The target is a DUF2829 domain-containing protein.

Target sequence: MQQVLIIPVLLEERRMRPYSTYLSYKNIEQRMIHMTFEQILPELKAGKKVIRNGWSGAELYVKLVGEGQHDGEKLNPYFLINVSGEGYTVFSPTVCDILADDWKIIE

Starting nanobody, numbered sequentially along the chain: QVKLEESGGGLVQAGRSLRLSCAASEHLSDNYNVGWFRQAPGKERESVAVIGAGGSYTSYADSVKGRFTISRDNAKKTLYLQMNSLKPEDTAVYYCAAKKAGSPSGISWGQGTQVTVSS

The two are predicted to dock like this:
Amino acid sequence: MQQVLIIPVLLEERRMRPYSTYLSYKNIEQRMIHMTFEQILPELKAGKKVIRNGWSGAELYVKLVGEGQHDGEKLNPYFLINVSGEGYTVFSPTVCDILADDWKIIE
Amino acid sequence: QVKLEESGGGLVQAGRSLRLSCAASEHLSDNYNVGWFRQAPGKERESVAVIGAGGSYTSYADSVKGRFTISRDNAKKTLYLQMNSLKPEDTAVYYCAAKKAGSPSGISWGQGTQVTVSS
């Protein structure tokens, strides 16, 4: 591993790093966190929140809501998307969403 | 831990082409984000090209769009960077990188290969 810029600065956290070096390492890692829908689906089932890198920024995240009830009737699981300024709505992934590989976990 | 080894760097005249290769110690399945990064002297390491874990998402730096092409051959455990129309500003150490999708593990880096473009 080529580590001249990485080893001591990154391991010492914020005390040792110049601000610009810290931002560079965060930007590098952000380029390498993308996943397929198949890969994020178990994380959704575990309660994690996900988003596509290609969305415009109004979409905040998608989550899975587990089985529940409404007026004593069973509700099967469904996805919600949280959209800035609009709140939650049901998310129905398109084929393009299911086949995408720019998903990422945001907790 | 995947190990990565770059090759194909060297001295080349501006306007010419090079192809970089990155050999991995194990299969880079559809579970890895893979990419090429570069670092010029006195500059921060920057992204050049990335392929997403599913193999269809690609991202290129604006400075290389239309000139560089990233690809991978999962059967050969190899990542490639085809670099056409090289310019002196492409001079840098080029690093191969891999990160398993969804893993908290850090990025695995190669040792780097020098590319020097002369006019």

All structures and binding effects here are predictions, and experiments might show something different.

## Variant 1: N31Y, G35E

Binder Asn31, in CDR1, hydrogen-bonded to target Gln39, and Gly35 grazed target Met32. The variant scored below the starting design, which remained the baseline. No reliable pose emerged, though a charge beside that methionine may have been unfavorable.

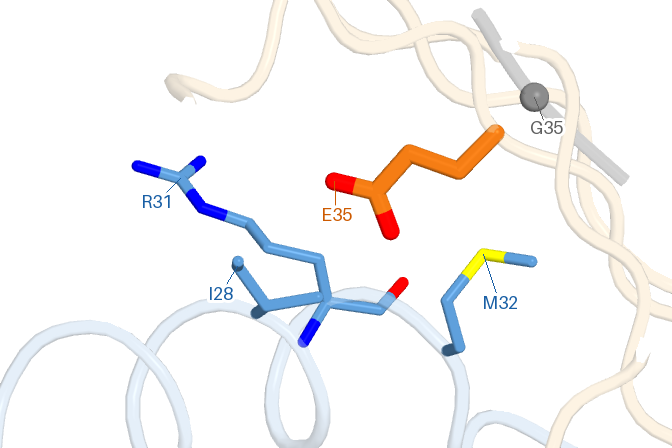
G35E overlaid on the baseline pose, with the old residue gray, the new one orange, and target Ile28, Arg31 and Met32 blue. In every panel, a dashed line is a polar contact in that particular model; the text follows the consensus of the predictions, so the two can differ.

## Variant 2: S56G, G102N

Ser56 in CDR2 hydrogen-bonded to target Asp101 through both backbone and side chain, while Gly102 in CDR3 brushed target Met35. The predicted effect was negative. The pose was uncertain; glycine removed a hydroxyl and may have loosened the loop.

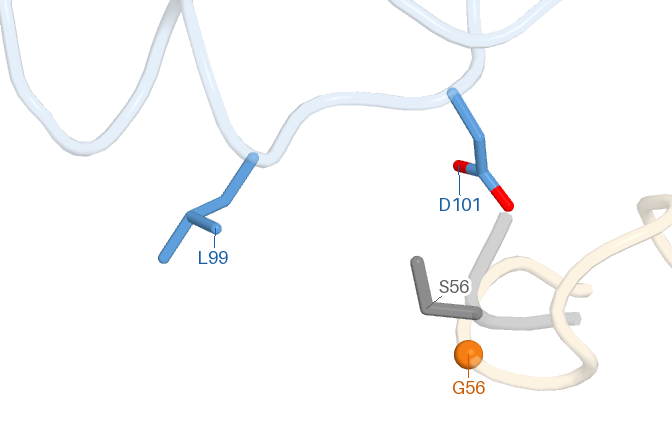
S56G overlaid near target Leu99 and Asp101.

## Variant 3: N33D, Y57R

Binder Asn33 hydrogen-bonded to the backbone of target Met32 and His34, and binder Tyr57 lay against target His34, Asp101 and Asp102. The pair was predicted to be damaging. No dependable complex resulted, perhaps because aspartate cannot donate hydrogen bonds as the asparagine amide does.

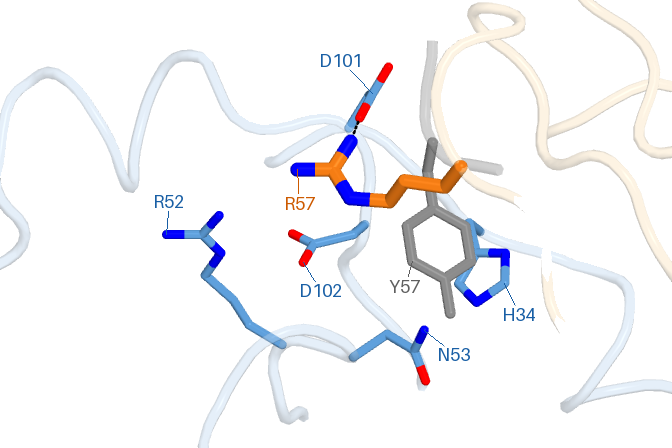
Y57R with target His34, Asp101 and Asp102.

## Variant 4: A53Q, S59Y, G102Q

These small binder residues hardly reached the target: Ala53 approached its His34 and Gln39, Ser59 its Arg31, and Gly102 its Met35. The variant scored above the baseline and replaced it.

Gln53 now hydrogen-bonded to target Gln39 and the His34 backbone. Tyr59 rested on target Arg31 and hydrogen-bonded to it, while Gln102 lay against target Met35 and Gln39, bonding to the latter's backbone. Binder Glu44 gained a bond to target Thr21, although binder Asp30 and Ser47 lost contacts. Longer polar side chains probably bridged gaps, but their separate contributions were unresolved.

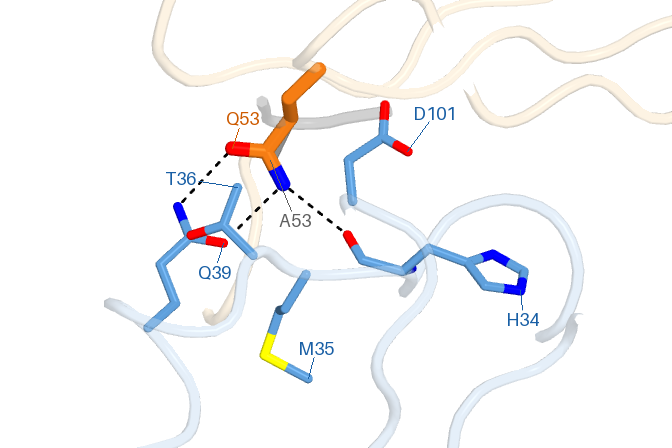
A53Q with target His34, Thr36 and Gln39.

## Variant 5: G52I, A101P, S108N

On the binder, Gly52 grazed target Asp101, Ala101 rested on target Met35, and Ser108 had no lasting contact. The predicted effect was negative. Pro101 added contact with target Ile33, but the pose shifted and hydrogen bonds from binder Glu44, Gln53 and Gly54 were lost, which may have outweighed the added packing.

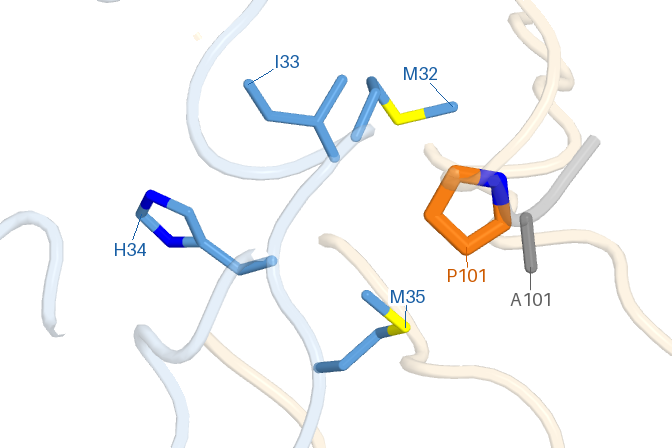
A101P near target Ile33 and Met35, with the old binder overlaid on the new pose.

## Variant 6: N33D, G54S

Binder Asn33 held the target backbone at Met32 and His34, and the backbone of binder Gly54 bonded to target Asp101. This variant scored far below the baseline. It could not be placed reliably, and its overlap with variant 3 cast suspicion on N33D without isolating it.

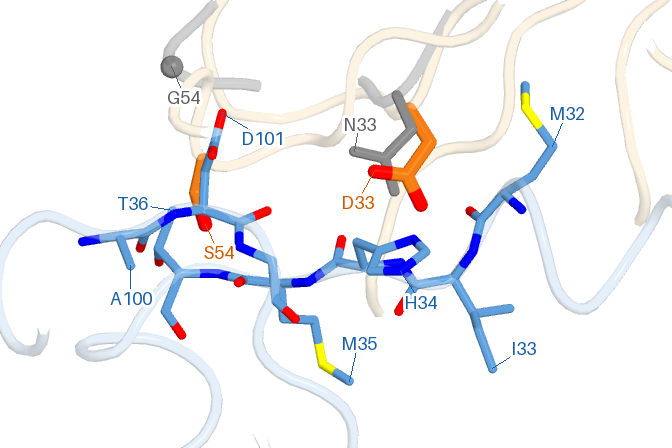
N33D and G54S overlaid near target Met32, His34 and Asp101.

## Variant 7: S56K, Y59F

The hydroxyls of binder Ser56 and Tyr59 bonded to target Asp101 and Arg31, respectively. Replacing both residues was predicted to be very damaging. The pose was unresolved, possibly reflecting the lost hydroxyls or a poor fit for lysine.

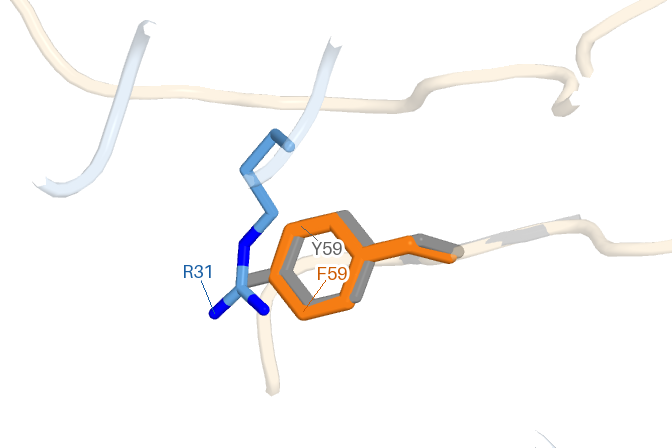
Y59F overlaid beside target Arg31.

## Variant 8: K99R, I107L

In CDR3, Lys99 and Ile107 both pressed against target Met32, with Ile107 also meeting target Glu29. The predicted effect was strongly negative. No trustworthy pose emerged. Since charge and hydrophobicity were preserved, side-chain shape may have mattered here.

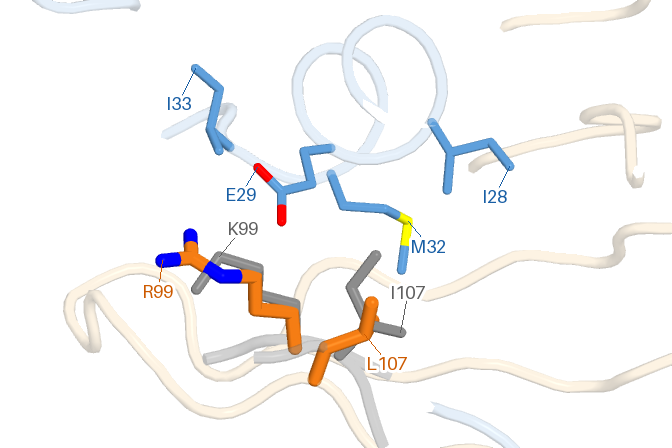
K99R and I107L overlaid near target Glu29 and Met32.

## Variant 9: G52N, G54S, Y57I

All three CDR2 residues bordered target Asp101: Gly52 loosely, Gly54 through a backbone bond, and Tyr57 through backbone and ring. The variant scored far below the baseline. Its placement was uncertain, but replacing glycines could have strained the loop, and isoleucine lacks tyrosine's flat surface.

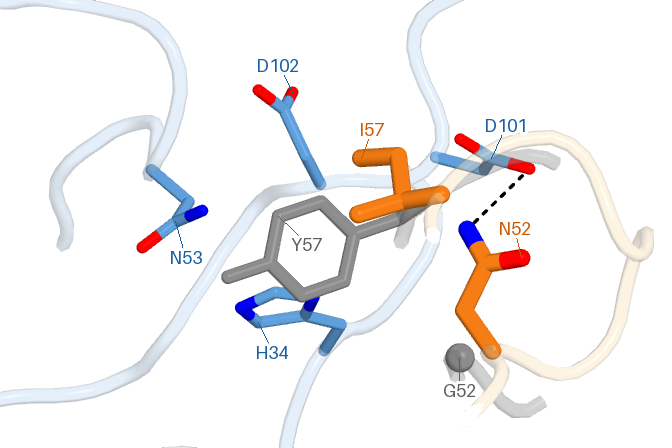
Y57I and G52N with target His34, Asn53, Asp101 and Asp102.

## Variant 10: Y57R, S108D

Binder Tyr57 covered target His34, Asn53, Asp101 and Asp102, whereas binder Ser108 had no stable partner. These mutations were predicted to be highly damaging. No convincing complex formed. Losing the ring seemed the likelier cause, although the new charge at 108 could have contributed.

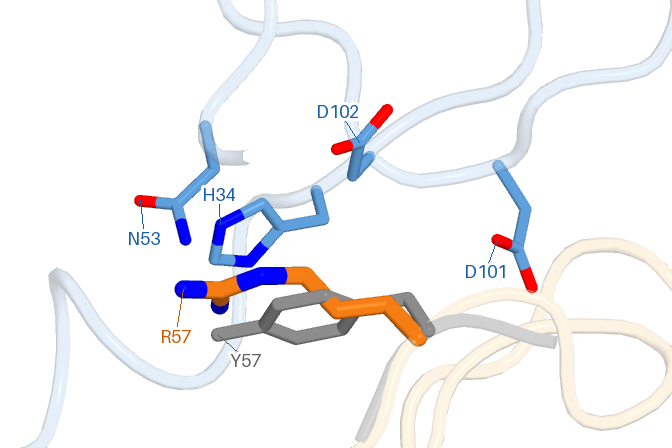
Y57R overlaid near target His34, Asn53, Asp101 and Asp102.

## Variant 11: V34M, S56Q

Val34 in CDR1 only skimmed target Met32, and Ser56 in CDR2 bonded to target Asp101 through hydroxyl and backbone. The predicted effect was positive, and both mutations entered the baseline.

Binder Met34 remained a marginal contact, and Gln56 kept only the backbone bond, so the serine hydroxyl was apparently dispensable. Binder Ser47 gained a hydrogen bond to target Arg31, and the Gln53 backbone gained one to target Asp101, while Ile107 left target Met32. The benefit may therefore have come indirectly, from neighbors settling differently.

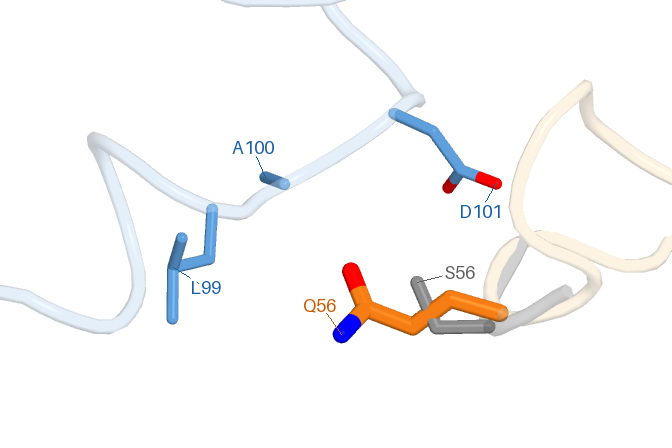
S56Q with target Leu99, Ala100 and Asp101.

## Variant 12: N31D, G35A, Y57L

Binder Asn31 and Gly35 lightly touched target Gln39 and Met32, respectively, while Tyr57 covered the patch around target His34. The variant scored far below the baseline. No reliable pose was found; leucine may have been a poor substitute for the ring.

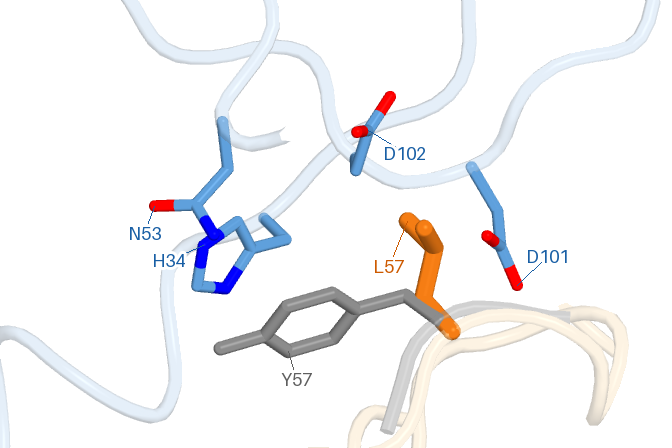
Y57L overlaid near target His34 and Asp102.

## Variant 13: N33V, G54K, Y57K

Binder Asn33 bonded to the target backbone, and the backbones of binder Gly54 and Tyr57 bonded to target Asp101. A large negative effect was predicted. The complex was poorly defined, plausibly because both the amide at 33 and the ring at 57 were gone.

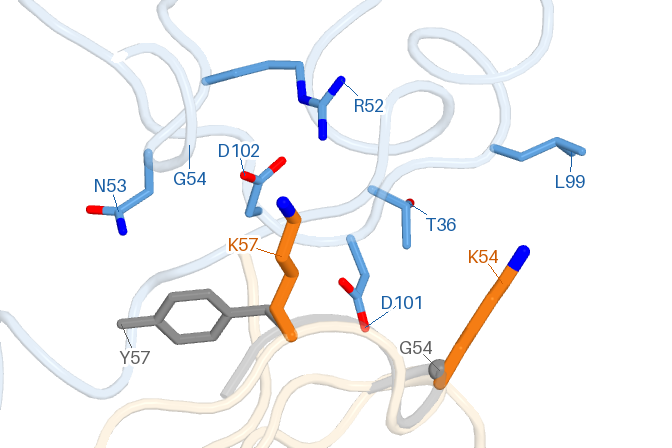
Y57K and G54K overlaid near target Thr36, Asp101 and Asp102.

## Variant 14: N33Y, Q53W

Binder Asn33 and Gln53 both hydrogen-bonded to the target His34 backbone, with Gln53 also engaging target Gln39 and Asp101. The pair was predicted to be severely damaging. The pose was uncertain, and bulky aromatics probably could not reproduce the amides' bonds.

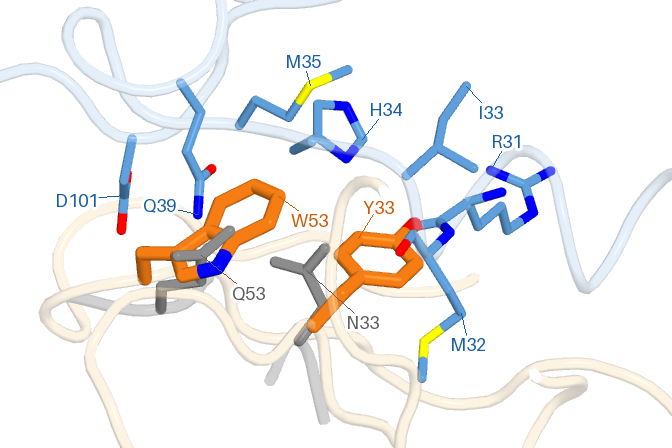
Q53W and N33Y overlaid near target Met32, His34 and Gln39.

## Variant 15: G54I, Y57F

Binder Gly54 met target Asp101 through its backbone, as did Tyr57, whose ring also covered target His34, Asn53 and Asp102. The variant scored far below the baseline. Yet Phe57 kept the same contacts, Ile54 added packing against target Asp101, and binder Ile107 regained target Met32. The contacts did not explain the drop.

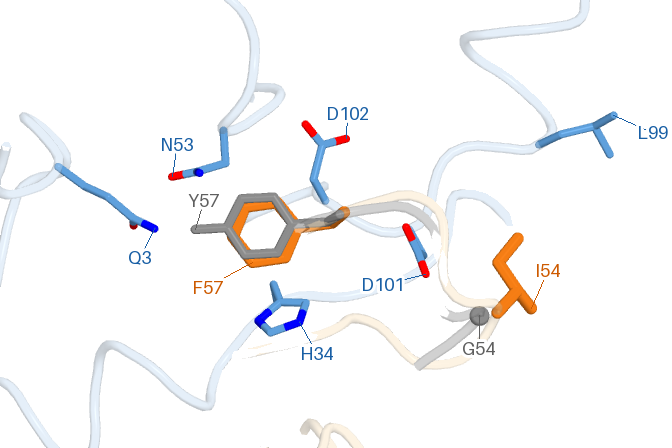
Y57F and G54I with target His34, Asn53 and Asp101.

## Variant 16: M34T, G54R

Binder Met34 grazed target Met32, and Gly54 offered only its backbone bond to target Asp101. The mutations were predicted to be advantageous and were carried forward.

Arg54 retained that bond, formed a salt bridge with target Glu38, hydrogen-bonded to the target Leu99 backbone, and lay along target Thr36 and Asp101. Binder Gln56 also settled against that aspartate, while Thr34 stayed peripheral. A long cationic side chain suits this acidic patch and was the likelier contributor, though it was not tested alone.

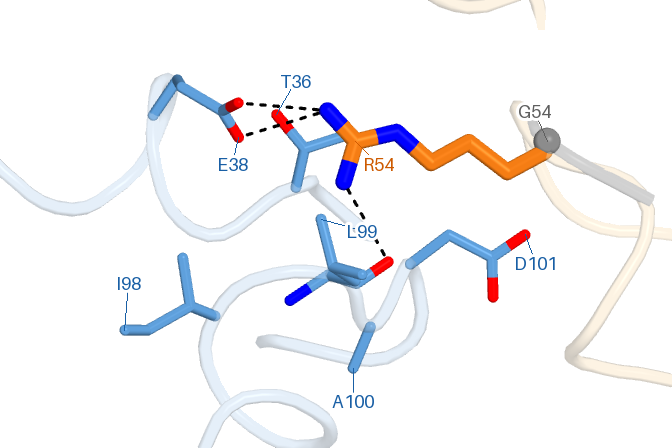
G54R with target Thr36, Glu38, Leu99 and Asp101.

## Variant 17: Y57W, A97T

Binder Tyr57 now rested on target His34 and Asp102, and Ala97 in CDR3 brushed target Met32. The predicted effect was strongly negative. Trp57 kept those contacts and reached target Arg31, while Thr97 added nothing. Binder Gln56 lost its packing against target Asp101, and Ile107 traded target Ile28 for Met32, suggesting that the extra bulk disturbed the surrounding fit.

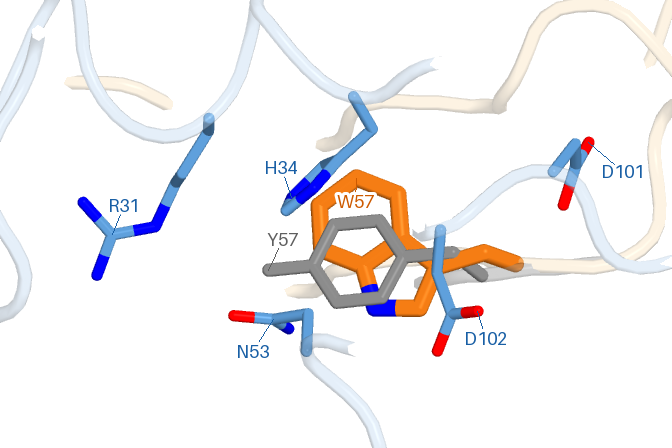
Y57W with target Arg31, His34 and Asp102.

## Variant 18: Q53R, S105E

Binder Gln53 linked target His34, Thr36, Gln39 and Asp101, whereas Ser105 in CDR3 had no persistent contact. This variant scored far below the baseline. It lacked a dependable pose, perhaps because arginine's side chain cannot accept hydrogen bonds as glutamine's can.

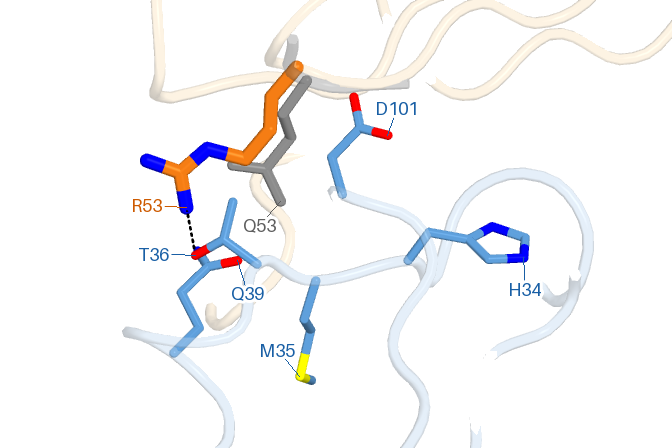
Q53R with target His34, Thr36 and Gln39.

## Variant 19: Y57Q, I107F

Binder Tyr57 lay against target His34 and Asp102, and Ile107 against target Ile28 and Glu29. The combination was predicted to be very damaging. No clear pose emerged; ring loss at 57 and crowding at 107 were both plausible causes.

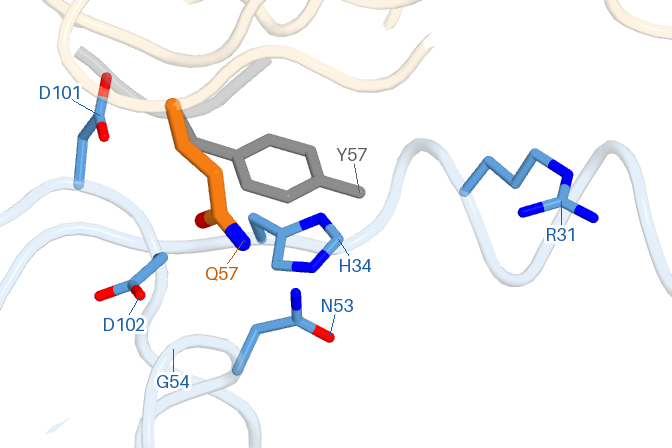
Y57Q overlaid near target His34, Asp101 and Asp102.

## Final design and target preferences

Variant 16 was the best design, carrying V34T, A53Q, G54R, S56Q, S59Y and G102Q. It scored far above the start, with a moderately confident predicted interface.

Final sequence: QVKLEESGGGLVQAGRSLRLSCAASEHLSDNYNTGWFRQAPGKERESVAVIGQRGQYTYYADSVKGRFTISRDNAKKTLYLQMNSLKPEDTAVYYCAAKKAQSPSGISWGQGTQVTVSS

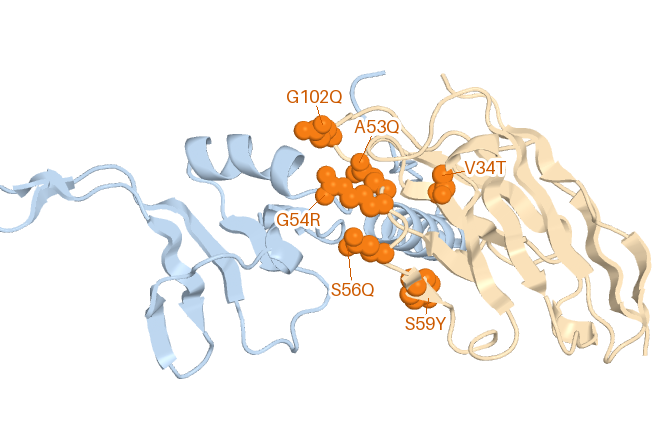
The final complex, with the target pale blue, the binder pale orange, and side chains that differ from the start as orange spheres.

The predictions favored a CDR2 whose backbone at positions 53 to 57 hydrogen-bonds to target Asp101. Around that anchor, they favored long polar side chains: Gln53 toward target His34 and Gln39, Arg54 toward target Glu38, Gln56 toward the target Leu99 backbone, and Tyr59 on target Arg31. In CDR3, Gln102 reached target Met35 and Gln39.

The favored designs also kept binder Asn33 as a small amide against the target backbone and Tyr57 over target His34 and Asp102. Nonpolar surfaces from framework Phe37 and Trp109, along with binder Val50, Lys99 and Ile107, covered target Ile28 and Met32.

The predictions argued against replacing binder Asn33 or Tyr57, even with similar residues, putting tryptophan or arginine at 53, or reshaping the Lys99 and Ile107 pair. Each of these cautions came from combined mutations, so the cost at any single position remained an inference.